The starting design is a 74-residue, four-helix minibinder that sits against anhydro-N-acetylmuramic acid kinase, mainly through its third and fourth helices.

Target sequence: MELITARTRMRPLEEGDLPGLREILQDPVAMTAYEHAFTEEEVQAWYRNQLRRYREEDGLGLLAVLDRKNGAFLGQAGLTWQSVEADRVLEIGYLFCRRHWHKGYATEAARALRAYAFETLGAGAVYSIIRDSNLASQAVARRNGMAPVRRFIKHYYNTDMPHDAWRITREEFEALPEAEK

Starting binder: MDKEAVRKAKKALKVLEQKAEKYKGNGKVSSEFSKPAKALRKLLDSGNFTEDDLYKAFSENNVDHKFMFSLLSQ

In silico complex, binder last:
């Protein structure tokens, strides 16, 4: 899977992306949703899991998001299979280098992935699963035309966390103003 | 064969079984843990699997992505 946006190019992660991945995954501020910064072993496991997804999960997984003009690593974004309780759903996920936040990159990537999900994959709906305290990701979901449709508790290793499933359906996507597609 | 994969599978299985038991009064929640636990038991019984097989088993059984990393990074 390879996508082009106004300012970015998205492609499968490669070994050369590991320094950029470490900048995100070893940053405790960027990794608030995971409640810890990753060790080197965890970074390697994250990367191997994306390679497995590309191979085994319909070419899905988090992509490298690069500056289209100079190739700088901005973050990662992609479509993955996730669950909302018992239901398997297609999710847009993203994690960007903190120095590239607040420049609209997450929204730009999410819109491209949304279009790919509906127009290329033929999806009926696409989701973002967001902890109730993650206001930044909620704002991106709202700008991506999503609305919260179900609240549920996720049961993590040490704690339970309320989440909302944010969703946009194919019908809602098709009804969007062209400028928002 | 893959000693690290076996170690990780055994540790993850223990946590999954404990959570399934903790929530046994709520079959919906308990099954979130017992289903992947069953998959890990099947892998351990096979005696031949890799870390990638663990990630695949969790994905196929709808294990939360963040929980999966917590389980396999311990």

Binder helix 3 faces the target's R48, R52 and R55, while helix 4 lies among the target's aromatic Y34, F38, W46, Y156 and Y157. Helices 1 and 2 reach the target stretch from H155 to Y157. All structures and binding outcomes here are computer predictions, not measurements. Each candidate adds mutations to the best binder so far, called the template.

What would you expect E51R/K66M to do to binding strength, if anything?

Result: Probably weaken it, and the model finds no reliable placement. In the template, binder E51 forms a salt bridge with target R48, and binder K66 rests on target A33, Y34 and Y156. Arginine at 51 could turn attraction into repulsion, but its effect cannot be separated from the methionine's. The template stays.

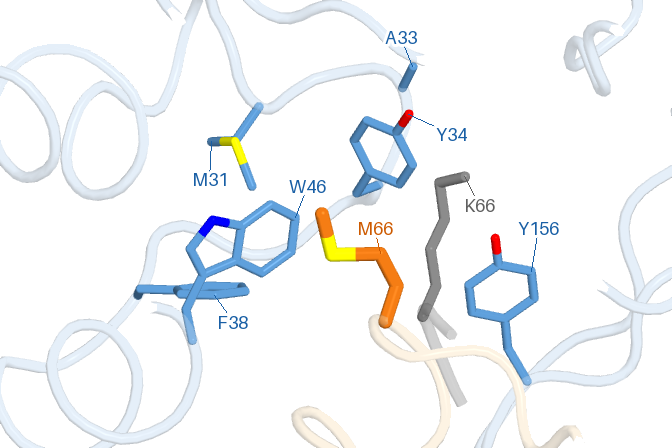
K66M near target A33, Y34 and Y156, with the old side chain gray, the new one orange and target residues blue. Here and below, any dashes link polar atoms that lie close in one sampled model; the text counts only contacts that most of the models share.

Does F69V sacrifice binding strength?

Result: No, predicted strength improves greatly. On helix 4, F69 lies against target F38, A45 and W46. Valine keeps those partners and adds target E42, while binder E51 and Y55 settle against target R48. The smaller hydrophobic side chain may let the helices seat more closely. This candidate becomes the template.

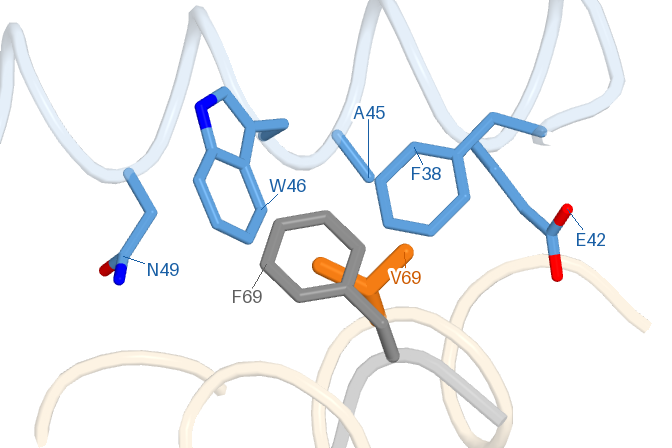
F69V among target F38, E42, A45 and W46.

Give a verdict on S59D/F67Y: tighter, looser, or same binding?

Result: Much looser in the prediction, with no dependable docking. On helix 3, S59 hydrogen-bonds to target E57 and R88, and on helix 4, F67 leans on target Y156 and Y157. Aspartate might be repelled by E57, though this pair cannot show which mutation is responsible. Neither is kept.

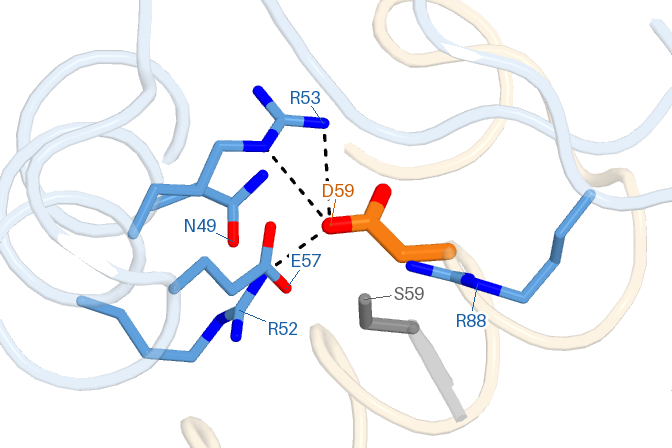
S59D near target R53, E57 and R88.

How would you expect S70M/S73R to affect binding?

Result: Probably weaken it severely, so the template stands. Binder S70, on helix 4, touches target Y157, and binder S73, just past that helix, touches target E41 and E42. Arginine looks a natural partner for glutamates, yet no convincing complex emerges. One or both serine sites may lack room for a long side chain.

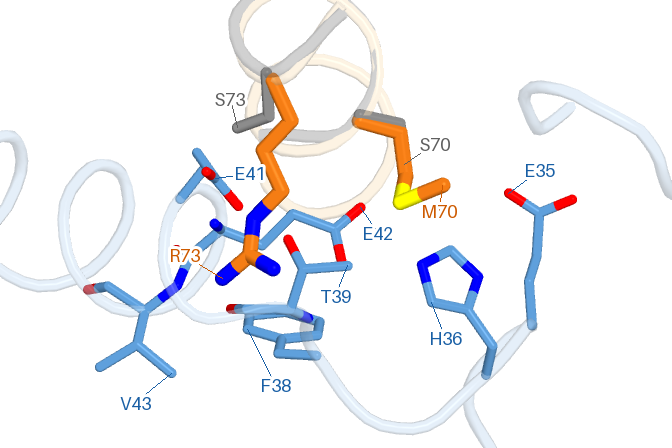
S70M/S73R overlaid on the template's pose, near target H36, F38, E41 and E42.

Does L71M/S73K cost binding strength?

Result: Yes, a great deal of predicted strength is lost, and the binder's position becomes uncertain. In the template, L71 on helix 4 contacts target Y157, while binder S73 meets target E41 and E42. A long, positive residue at 73 again accompanies a large loss, which casts suspicion on it without isolating it. Both mutations are dropped.

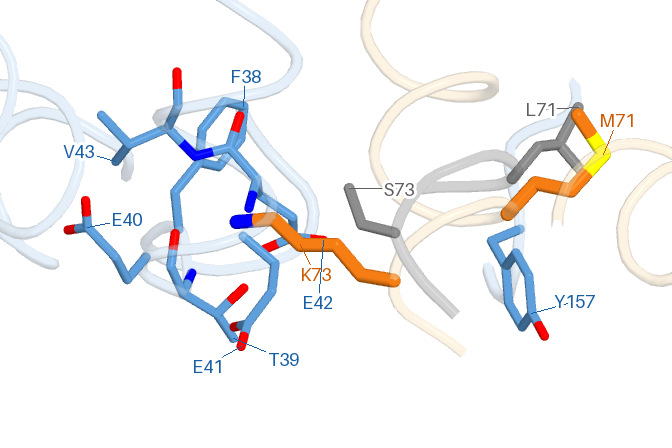
L71M/S73K overlaid on the template's pose, near target E41, E42 and Y157.

What is your verdict on H65V: tighter, looser, or the same?

Result: Looser, as modelled. In the current template, H65 at the start of helix 4 lies against target W46 and hydrogen-bonds to target R53. Valine only grazes target W46, N49 and R53, and its side chain cannot form hydrogen bonds. The site seems to need polarity as well as packing, and histidine stays.

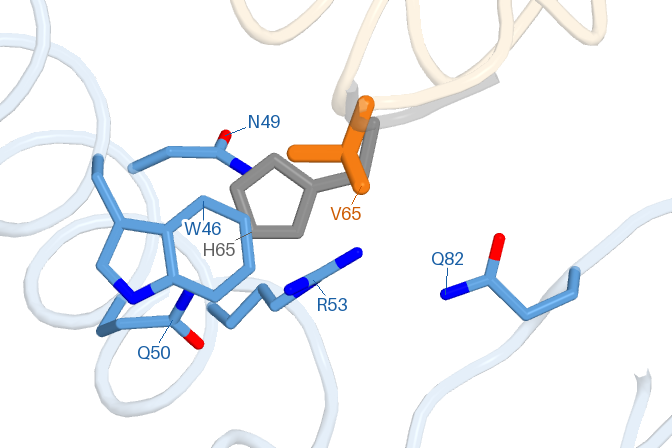
H65V beside target W46, N49 and R53.

What change in binding, if any, would you expect from H65Y?

Result: Probably a much weaker hold. Tyrosine could in principle reproduce histidine's packing against target W46 and its bond to target R53, but the model cannot place this candidate with confidence. The larger ring may simply not fit. The template is unchanged.

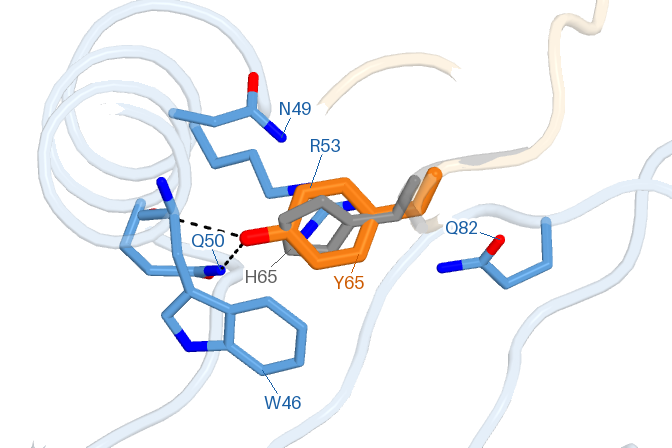
H65Y beside target W46, R53 and Q82.

Is binding strength sacrificed with Y55Q?

Result: Yes, heavily, according to the prediction. Binder Y55, on helix 3, spreads across A45, R48, N49 and R52 of a target helix. With glutamine there is no trustworthy bound arrangement. A flexible amide presumably cannot replace the broad, flat surface of the ring, and tyrosine is retained.

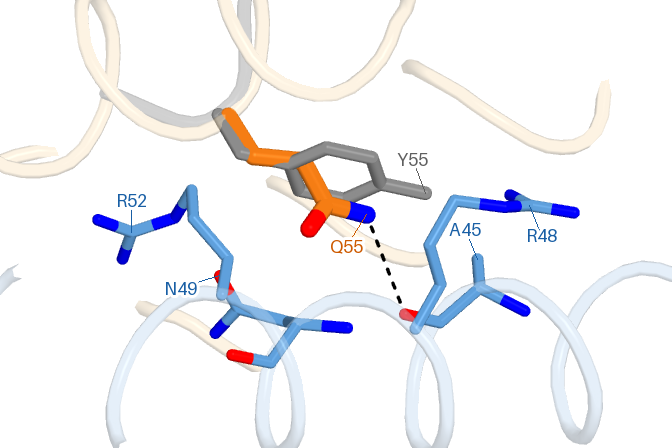
Y55Q facing target A45, R48, N49 and R52.

Judge S59D/V69F: is binding tighter, looser, or the same?

Result: Predicted to be far looser, with no settled placement. The mutations replace binder S59, bonded to target E57 and R88, and binder V69, nestled against target F38, E42, A45 and W46. Restoring phenylalanine undoes a large gain and likely contributes, while the share due to S59D is unknown. The template stays.

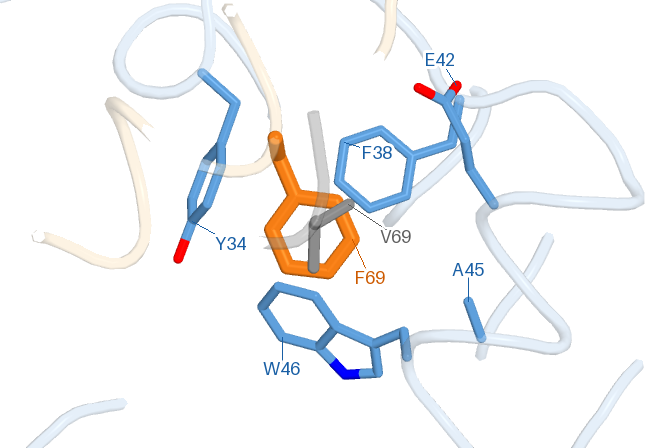
V69F among target F38, E42, A45 and W46.

What do you expect E32A/H65N to do to binding strength?

Result: Probably weaken it. On helix 2, E32 only brushes target H155, and alanine makes no lasting contact. Binder N65 keeps the hydrogen bond to target R53 but loses the packing against target W46. Binder Y23 also loses its hold on H155. Either loss could matter, and neither mutation is carried forward.

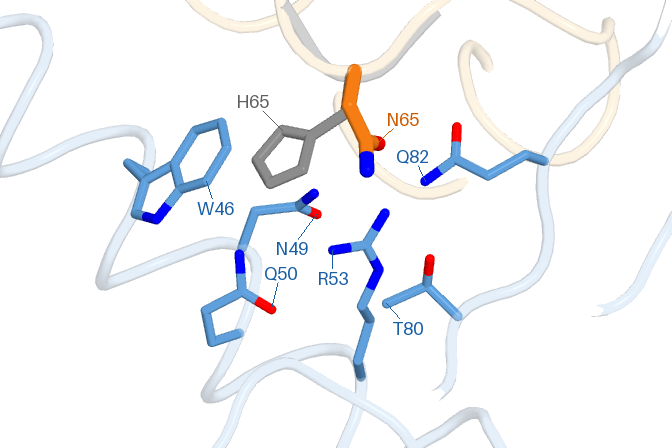
H65N beside target W46, R53 and Q82.

Does D52L give up binding strength?

Result: Yes, computed strength falls. On helix 3, D52 forms salt bridges with target R48 and R55, whereas leucine merely skims target R52 and R55. This arginine-rich surface appears to reward negative charge more than hydrophobic bulk. Aspartate remains in the template.

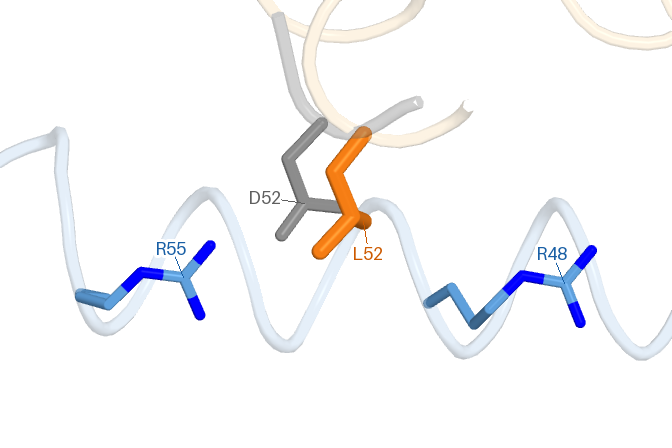
D52L facing target R48 and R55.

Tighter, looser, or the same: how does K28L/D64A bind?

Result: Much looser by prediction, and no reliable complex forms in the model. Binder K28, on helix 2, pairs with target E85. Binder D64, in the loop before helix 4, pairs with target K154 and rests against it and target Y156. Both mutations remove a salt-bridging charge, a plausible cause that cannot be assigned to either alone. Neither is kept.

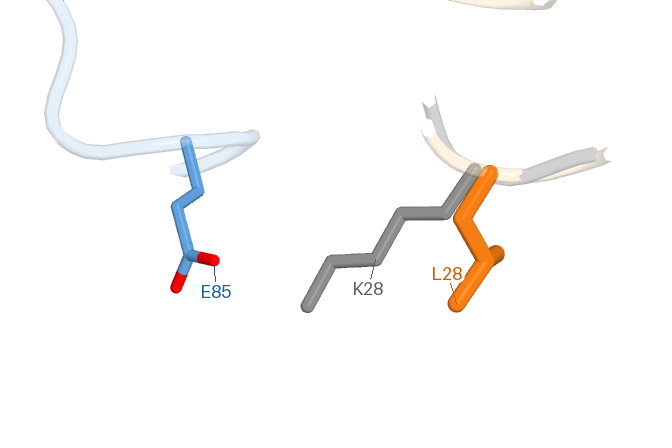
K28L overlaid on the template's pose, near target E85.

What effect, if any, would you expect H65D to have on binding?

Result: Probably a stronger hold. Aspartate still lies against target W46, turns the hydrogen bond with target R53 into a salt bridge, and adds a hydrogen bond to target Q82. Binder K8 also gains a salt bridge with target E41. Set beside valine, tyrosine and asparagine, this suggests that a compact, negative side chain suits the site best. H65D joins F69V in the template.

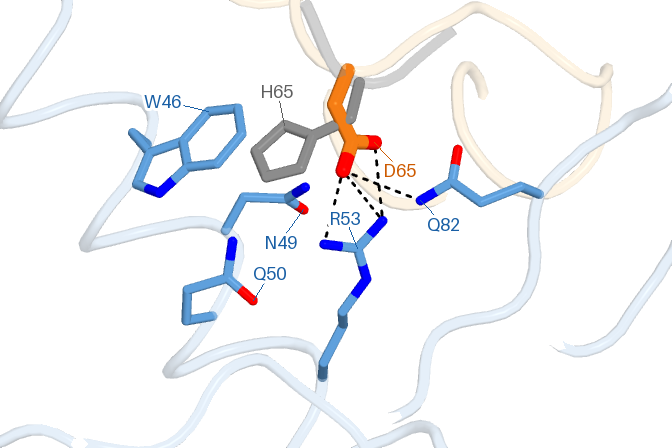
H65D beside target W46, R53 and Q82.

Does D64F sacrifice binding strength?

Result: Yes, modelled strength drops sharply. The binder loop loses its salt bridge to target K154 and its packing against target Y156. The whole binder adopts another pose, where F64 only glances off target H102 and A136. This single mutation suggests that D64 helps fix the binder's position, though the added bulk may also hurt. D64 stays.

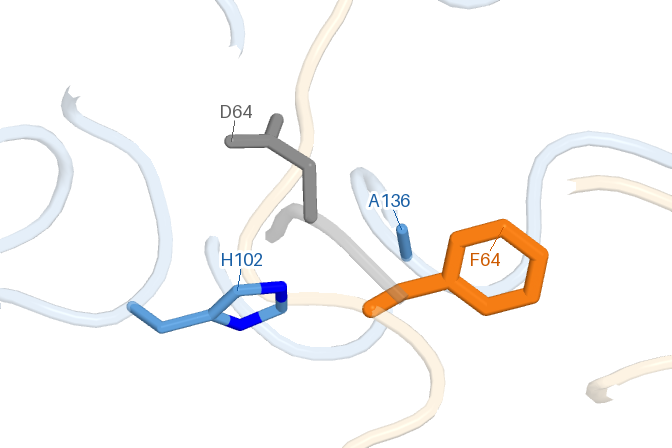
D64F near target H102 and A136, with the template overlaid on the candidate's pose.

Give a verdict on F67Y/M68Y: tighter, looser, or same binding?

Result: Tighter, as predicted. On helix 4, Y67 keeps phenylalanine's contacts with target Y156 and Y157. Binder M68 hardly reaches target N49, but Y68 both presses against it and hydrogen-bonds to it. Binder Y55 gains a hydrogen bond to the backbone of target A45, while helix 1 loses contacts with target Y156 and Y157.

The new grip on N49 is a plausible explanation, although neither mutation is tested alone. Since Y67 is tolerated here, S59D becomes the likelier cause of the earlier S59D/F67Y loss. Both tyrosines enter the template.

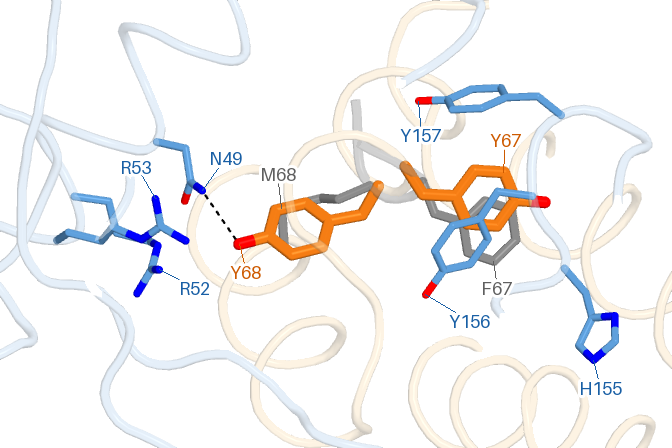
F67Y/M68Y near target N49, Y156 and Y157.

What would you expect E60D/K66R to do to the strength of binding?

Result: Probably weaken it greatly, although both charges are preserved. On helix 3, E60 has only a faint contact with target R88, and D60 has no steady partner. On helix 4, K66 lies against target Y34, F38 and W46 and makes a backbone hydrogen bond with target Y157. The candidate docks differently, with R66 against target W101. Arginine's broader tip may fit the original aromatic site poorly, but E60D cannot be ruled out. The template stands.

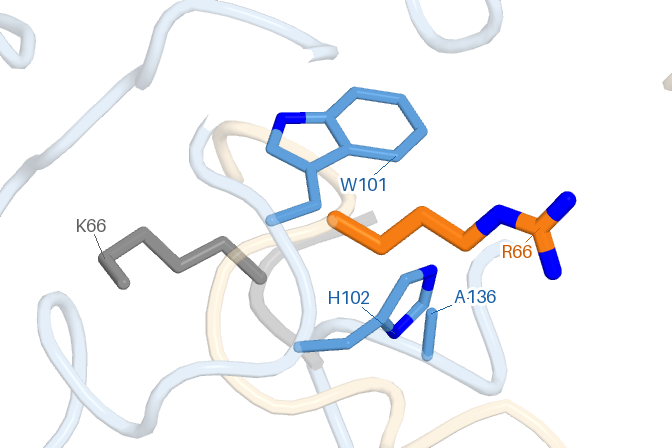
K66R near target W101, H102 and A136, with the template overlaid on the candidate's pose.

The best design overall carries H65D/F67Y/M68Y/F69V. Its predicted binding is far better than the starting design's, and its interface is modelled with confidence.

Final binder: MDKEAVRKAKKALKVLEQKAEKYKGNGKVSSEFSKPAKALRKLLDSGNFTEDDLYKAFSENNVDDKYYVSLLSQ

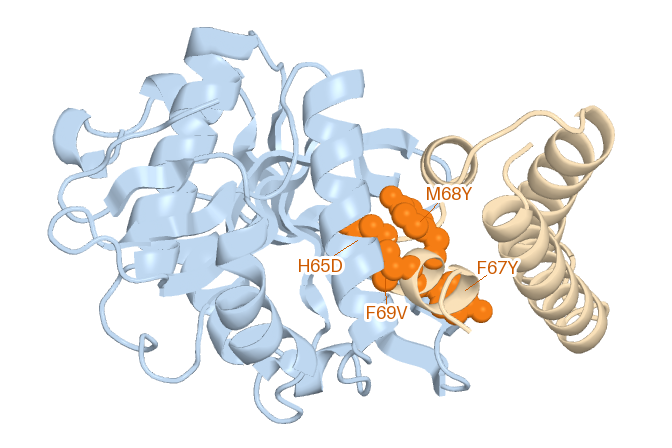
The whole final complex, with the target pale blue, the binder pale orange and the side chains of H65D/F67Y/M68Y/F69V as orange spheres.

For this target, the predictions favor a helix 4 closely fitted to the aromatic surface. That means a small hydrophobic valine at binder position 69 against target F38, A45 and W46, lysine at 66 along target Y34, F38 and W46, and an aromatic ring at 67 against target Y156 and Y157. Tyrosines at binder positions 55 and 68 cover the target helix around N49, with the evidence more direct for 55.

Around that core, they favor short acidic side chains facing the target's positive charges: binder D52 with target R48 and R55, binder D64 with target K154, and binder D65 with target R53. The best design also keeps binder K28 and E51 in salt bridges, and small, polar serines at 59, 70 and 73, although these positions are tested only in paired mutations.

The predictions argue against large rings at binder positions 64, 65 and 69, hydrophobic replacements at 52 and 65, and loss of the ring at 55. With less certainty, they also discourage aspartate at 59, long positive side chains at 73 and replacing the lysine at 66.